The binder covers a mostly helical face of a MADF domain-containing protein from the aphid Macrosiphum euphorbiae, where aromatic and aliphatic side chains lie among many lysines and arginines. It is a helical minibinder of 93 residues, and its second helix makes most of the contacts. All structures here are computed, and effects on binding are inferred from those models, not measured.

Target sequence: MDWSDKRCIQLIHLYQEHPILWDPTNFEYKLNKKKFDVWCAIAKDMNAEVVDIRKKMESLLTSFRRERQREGTTSGMGKDEVYHSQWFGFQSMQFLNDKFKPRKTKNTETTSTKDVSITIV

Starting binder sequence: GDEDDDKSVEELVERFIEEAEDELEQAVYEIIEQAEKERKEFMYFIIYDIAEDYIDELYNVLSEKELEKFDKLFKETLEERIEEGIKEYEEEQ

Folding the sequences together gives this model.
Amino acid sequence: MDWSDKRCIQLIHLYQEHPILWDPTNFEYKLNKKKFDVWCAIAKDMNAEVVDIRKKMESLLTSFRRERQREGTTSGMGKDEVYHSQWFGFQSMQFLNDKFKPRKTKNTETTSTKDVSITIV
Amino acid sequence: GDEDDDKSVEELVERFIEEAEDELEQAVYEIIEQAEKERKEFMYFIIYDIAEDYIDELYNVLSEKELEKFDKLFKETLEERIEEGIKEYEEEQ
């Protein structure tokens, strides 16, 4: 399967059109069969294998998370040092910003035992 | 923190596997309803979907290496638990 930037953007737009796949407030978000049927419909629209579609979307999500982190890490610097993503999918995936926002925490540093205490908020 | 990071990821996987118990049970029932030919592909999608939710919560908390380890171990554990649940269901029939 050849994944040009144009085909990747097509996949991103199809994914966006189906909130069941990415919006936890969707009333069917927990229904695995319905999600799977939507993935199959996207694959049919793109004339591609459904497993290839799912793998590509995971790769796109991973890249987006990384680009968001890189931009966030530099956002407090002077303007000459701020990282601005040039990754082709970054603008198309902005609809996911509320999904990926860090939870508000009082302080991620907790009173730890020997094990890492992870604050899940 | 800075020591036993690998042990900490393993403990986090254990906690989130327990937290996902209802999702695992639902996954087992939905997979059993599928034609046998489609079960493996469907299970793959369920595992990726469940793992994605936890990755979304953890990617700003864990380092990139820790997140990669979590993702791999969590998905492997989900697969094991789903296969065990299917086997238990089939033995009760």

Every mutation is in the binder. Each design is made from, and compared with, the working design, which is the best so far and initially the starting binder.

Mutating leucine 12 and isoleucine 46 both to serine gives a design predicted to bind far more weakly. Leu12 rests against the target's Ile118 and Ile46 against its Asn32, whereas neither serine keeps a steady contact. The binder shifts and loses backbone hydrogen bonds to target Lys30 and Asn32. Lost hydrophobic bulk is a likely cause, though the two positions cannot be separated.

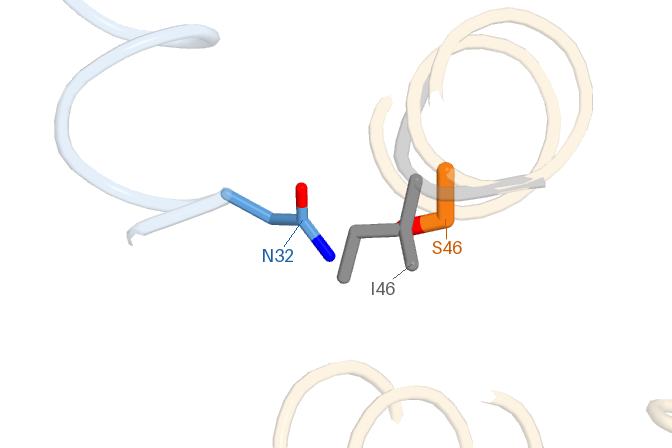
Isoleucine 46 to serine beside target Asn32, with the old side chain in gray, the new one in orange and the target's residues in blue. Each close-up shows one of several predicted models, with close polar atoms joined by dashes; the text counts only contacts that most of the models share.

With glutamate 52 changed to arginine, predicted affinity is about the same. Glu52 forms a salt bridge with target Arg54 and touches Leu61, while the arginine pairs with target Glu58. Having both charges within reach may explain the tolerance. Glu52 stays.

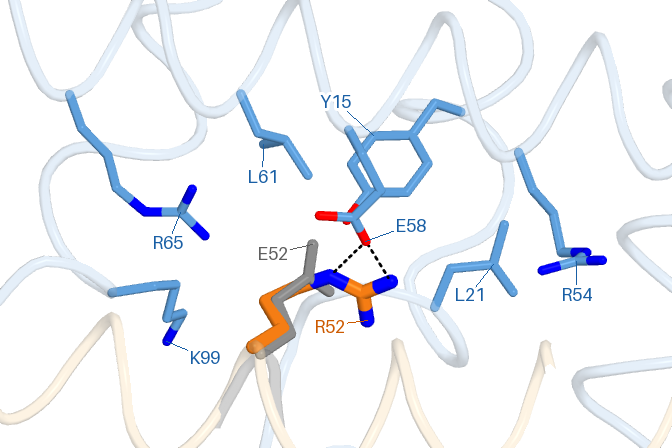
Glutamate 52 to arginine, with target residues including Arg54, Glu58 and Leu61.

Glutamate 41 to alanine is predicted to bind worse. The glutamate lies against the target's Phe36, Val50 and Val51, but alanine reaches only Phe36. The carbon stem of this charged residue seems useful for covering a hydrophobic patch.

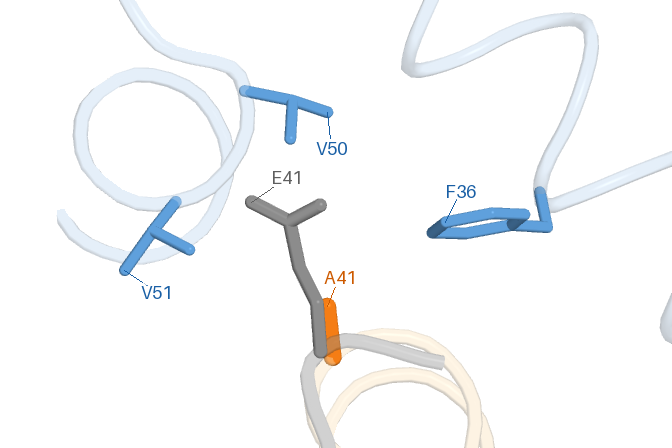
Glutamate 41 to alanine, with target Phe36, Val50 and Val51.

Predicted affinity rises when glutamate 23 and tyrosine 48 both become tryptophan. Position 23 trades a salt bridge with target Lys30 for packing against Tyr29 and Lys30, plus hydrogen bonds to Asn32 and the Lys30 backbone. Trp48 keeps the tyrosine's contacts with target Arg54 and Glu58 and adds Trp39. The larger rings plausibly bury more surface, although the binder also moves and neither mutation can be credited alone. This becomes the working design.

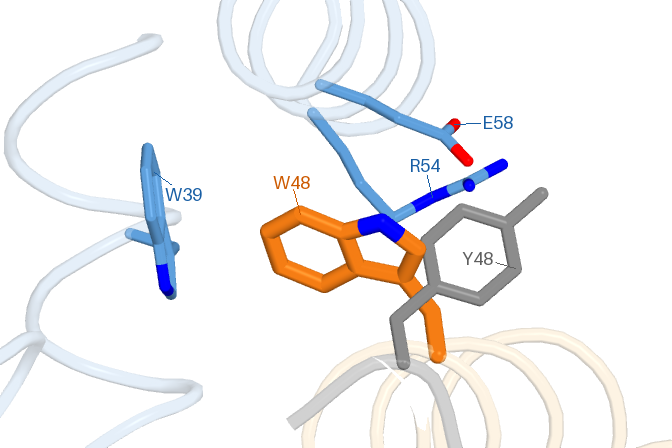
Tyrosine 48 to tryptophan, with target Trp39, Arg54 and Glu58.

Changing tryptophan 23 to asparagine leaves predicted binding essentially unchanged. The asparagine only grazes target Lys30, giving up the ring's packing and hydrogen bonds, but the binder resettles and its Glu57 pairs with target Arg103. The tryptophan's contacts therefore look dispensable, though Trp23 remains in the working design.

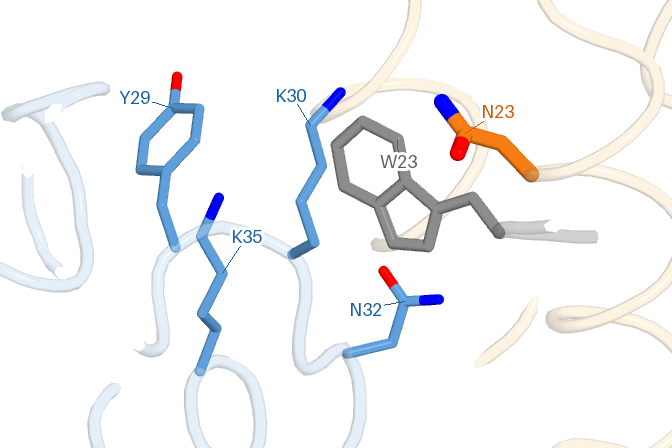
Tryptophan 23 to asparagine, with target Tyr29, Lys30, Asn32 and Lys35.

Alanine 27 to serine together with glutamate 30 to tryptophan is predicted to bind much worse. Ser27 gains a hydrogen bond to target Asn32, which the alanine scarcely reaches, while Trp30 gives up the glutamate's hydrogen bond there and spreads over Asn32, Lys33 and Phe36. The binder shifts, and its Phe42 loses contact with Asn32 and Lys33. The new ring may be competing for space that Phe42 already fills.

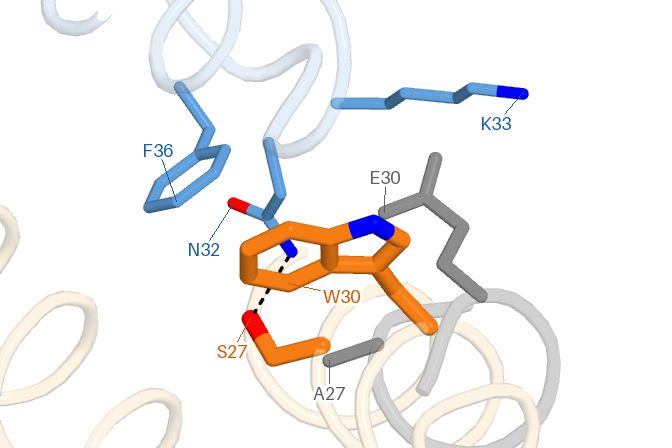
Glutamate 30 to tryptophan and alanine 27 to serine, with target Asn32, Lys33 and Phe36.

Predicted affinity falls with tryptophan 48 to serine. The ring spans the target's Trp39, Arg54 and Glu58, whereas serine just brushes Glu58. This site appears to need enough nonpolar bulk to lie along the stems of those charged side chains.

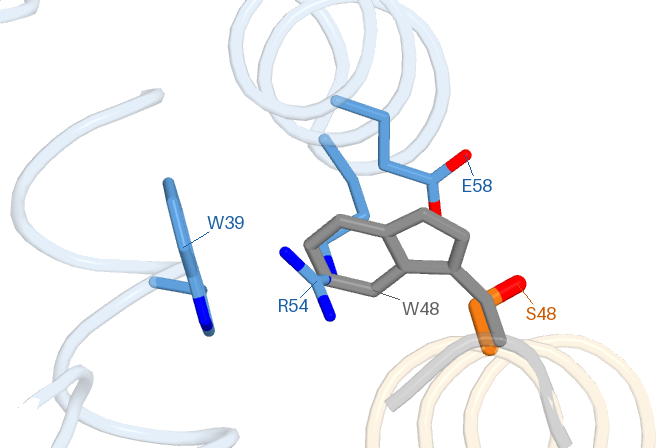
Tryptophan 48 to serine, with target Trp39, Arg54 and Glu58.

Isoleucine 55 to lysine makes no real difference to predicted binding. Both residues lie against target Arg65, although lysine brings a like charge close to it. Its long stem may preserve enough packing, and a new salt bridge from binder Glu57 to target Arg103 may offset the repulsion. Ile55 is kept.

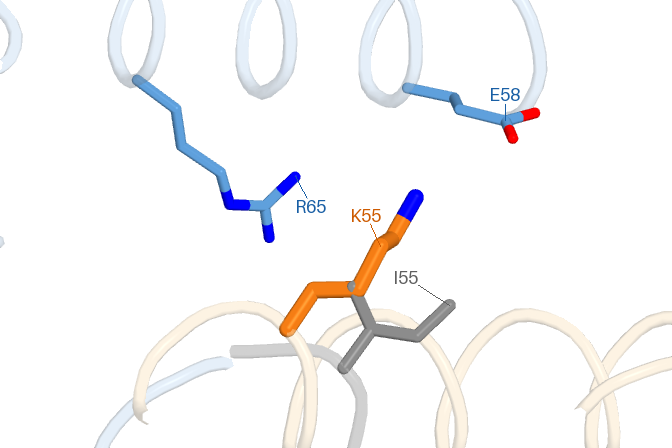
Isoleucine 55 to lysine, with target Glu58 and Arg65.

Lengthening aspartate 49 to glutamate yields a design predicted to bind more weakly. Glutamate keeps the packing and salt bridge with target Lys35 and even adds a hydrogen bond to Trp39, so these contacts do not explain the loss. The binder does shift, perhaps to accommodate the extra carbon.

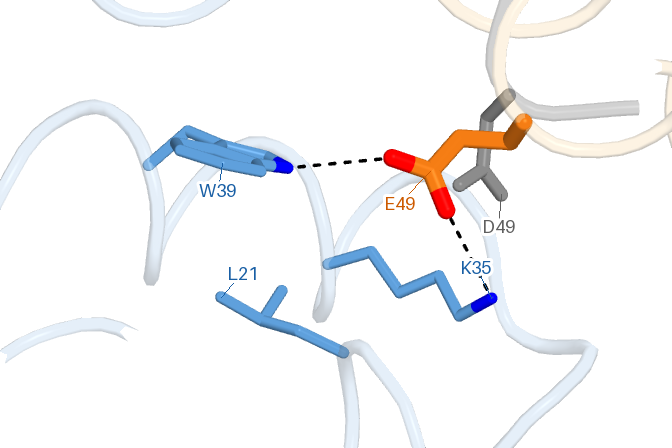
Aspartate 49 to glutamate, with target Leu21, Lys35 and Trp39.

The pairing of glutamate 30 to lysine with glutamate 57 to aspartate is predicted to bind worse. Glu30 touches and hydrogen-bonds to target Asn32, while the lysine finds no lasting partner. Position 57 goes from grazing target Thr113 to a salt bridge with Lys114. Losing the Asn32 contact and adding positive charge near a lysine-rich stretch is a plausible cause, but it is not tested separately.

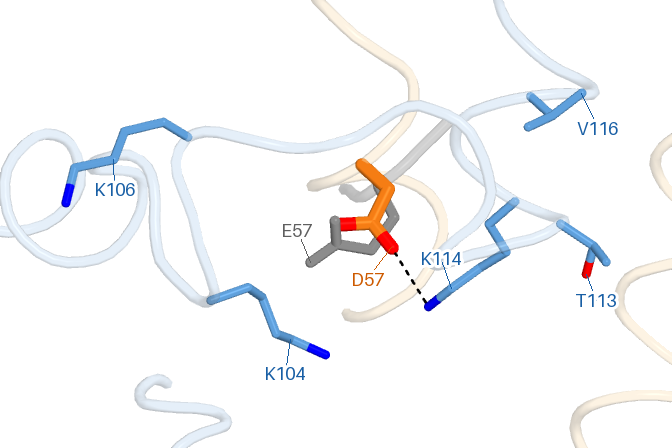
Glutamate 57 to aspartate, with target residues including Thr113 and Lys114.

When aspartate 49 to glutamate is combined with glutamate 57 to alanine, predicted affinity falls. Glu49 again holds target Lys35 and hydrogen-bonds to Trp39, while binder Trp48 loses its contact with target Arg54. Position 57 is marginal, skimming target Thr113 before and Val116 after. Since Glu49 alone also lowers predicted affinity, it is the likelier cause.

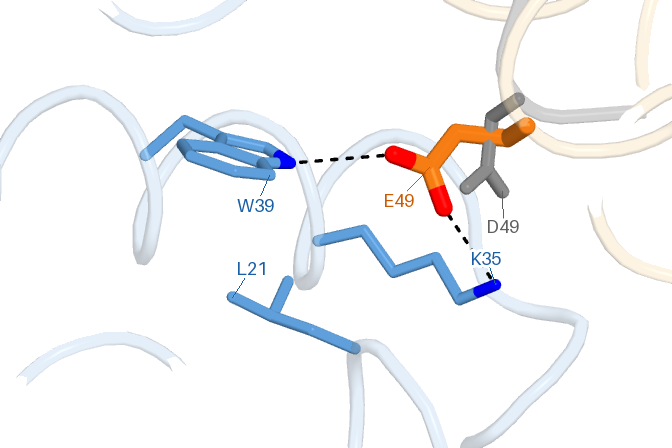
Aspartate 49 to glutamate in the double mutant, with target Leu21, Lys35 and Trp39.

Aspartate 49 to tyrosine is predicted to bind far worse. The ring touches the target's Leu21, Lys35 and Trp39 and hydrogen-bonds to the Leu21 backbone, but the salt bridge with Lys35 is gone and the binder shifts. Together with the glutamate result, this suggests a site that suits a short acid and accommodates extra size poorly.

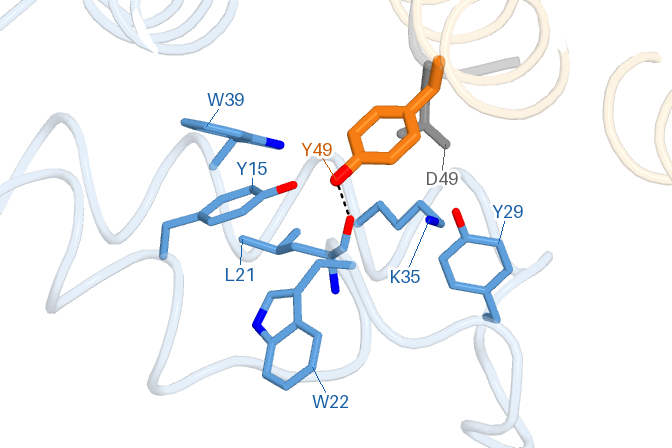
Aspartate 49 to tyrosine, with target residues including Leu21, Lys35 and Trp39.

Glutamate 19 to glutamine with tyrosine 59 to phenylalanine leaves predicted affinity about level. Position 19 goes from no stable contact to a faint one with target Ile120. Phe59 loses the tyrosine's hydrogen bonds to the backbone of target Arg65 and Arg66, yet lies against both residues and Gln69. The hydroxyl seems to matter little, and neither mutation is carried forward.

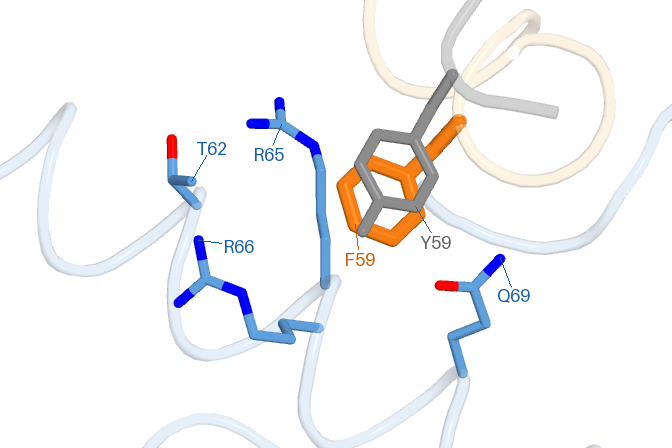
Tyrosine 59 to phenylalanine, with target Thr62, Arg65, Arg66 and Gln69.

With tyrosine 59 to glutamate, the binder is predicted to bind more tightly. Glu59 gives up the same hydrogen bonds but still lies against target Arg65 and Gln69, adding a salt bridge with Arg68 and a hydrogen bond from its own backbone to Gln69. A negative charge probably suits this cluster of arginines better than a neutral ring does. Glu59 joins the working design.

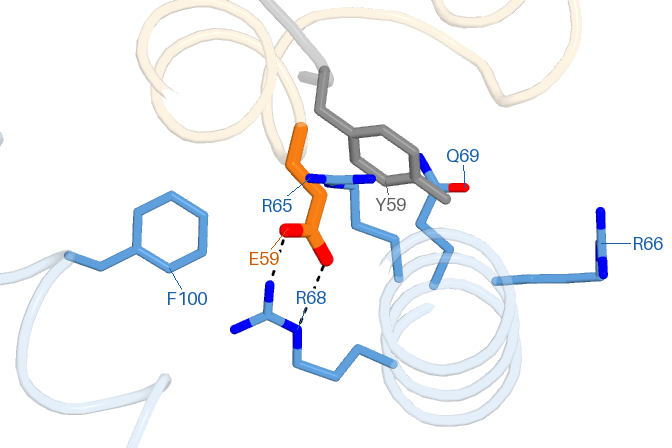
Tyrosine 59 to glutamate, with target Arg65, Arg66, Arg68, Gln69 and Phe100.

Tryptophan 48 to leucine with aspartate 53 to tyrosine is predicted to bind better. Leu48 keeps contact with target Arg54 and Glu58 but not Trp39, Met57 or Leu61. Tyr53 replaces the aspartate's hydrogen bond to target Tyr29 with packing across Pro24 and Tyr29, surfaces well suited to an aromatic ring. The binder shifts, gaining packing through Trp23, Tyr44 and Phe45 while losing several salt bridges, including the one from Asp49 to target Lys35. A better overall fit may be responsible, and both mutations enter the working design with their shares unresolved.

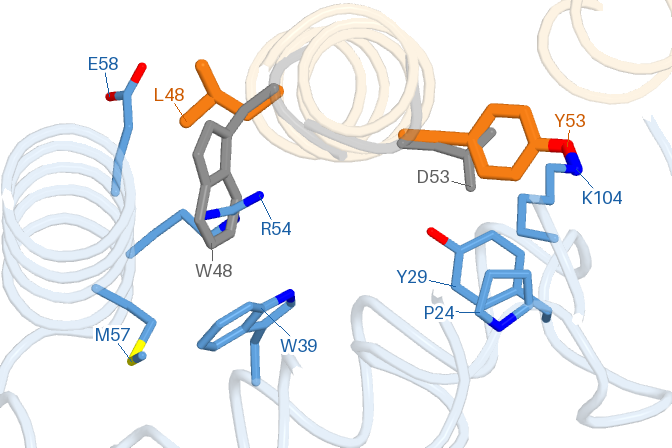
Tryptophan 48 to leucine and aspartate 53 to tyrosine, with target residues including Pro24, Tyr29, Arg54 and Glu58.

Predicted binding holds steady with phenylalanine 45 to valine. Valine retains the target's Phe36, Trp39 and Arg54 but loses Val50 and Val51. The binder's Glu41 and Tyr44 pick up those two valines, which may compensate. Phe45 is retained.

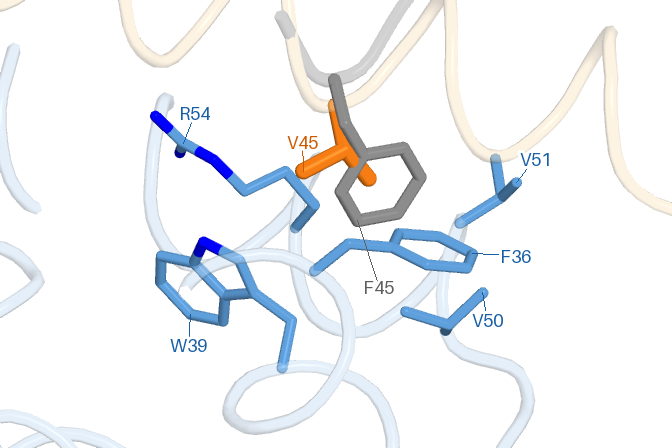
Phenylalanine 45 to valine, with target Phe36, Trp39, Val50, Val51 and Arg54.

The best design overall carries Trp23, Leu48, Tyr53 and Glu59, and is predicted to bind far more tightly than the starting binder, with a confidently modelled interface.

Final binder sequence: GDEDDDKSVEELVERFIEEAEDWLEQAVYEIIEQAEKERKEFMYFIILDIAEYYIDELENVLSEKELEKFDKLFKETLEERIEEGIKEYEEEQ

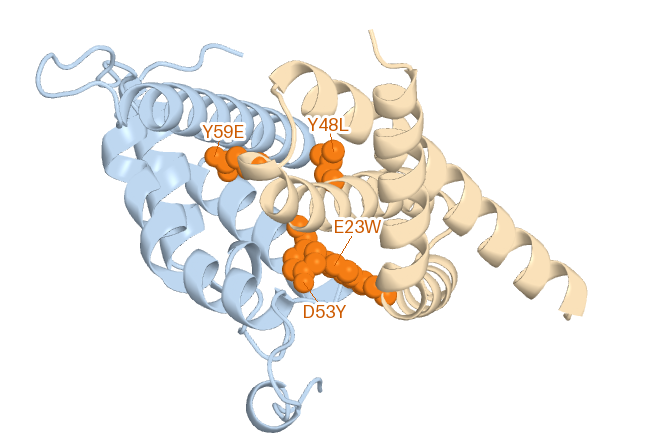
The whole final complex, with the target in pale blue, the binder in pale orange and the side chains that differ from the start as orange spheres.

On this target, the predictions favor a helix that combines nonpolar packing with well-placed acids. Binder positions 41, 42 and 45 cover the patch around target Phe36, Trp39, Val50 and Val51, where 41 needs more reach than alanine and 45 accepts valine or phenylalanine. Position 48 suits a substantial hydrophobic side chain against target Arg54 and Glu58, and the best design pairs leucine there with tyrosine at 53, over target Pro24 and Tyr29.

Among the acids, the predictions favor aspartate at 49, which ends up paired with target Arg54, and glutamate at 59 near the target's arginines, although its salt bridge to Arg68 is absent from the final model. Glu30 and Ile46 against target Asn32 look worth preserving, on evidence from double mutants only. Binder positions 23, 52 and 55 tolerate the replacements tried. The changes to avoid are shrinking 41 to alanine or 48 to serine, enlarging 49, and crowding or stripping the contacts around target Asn32.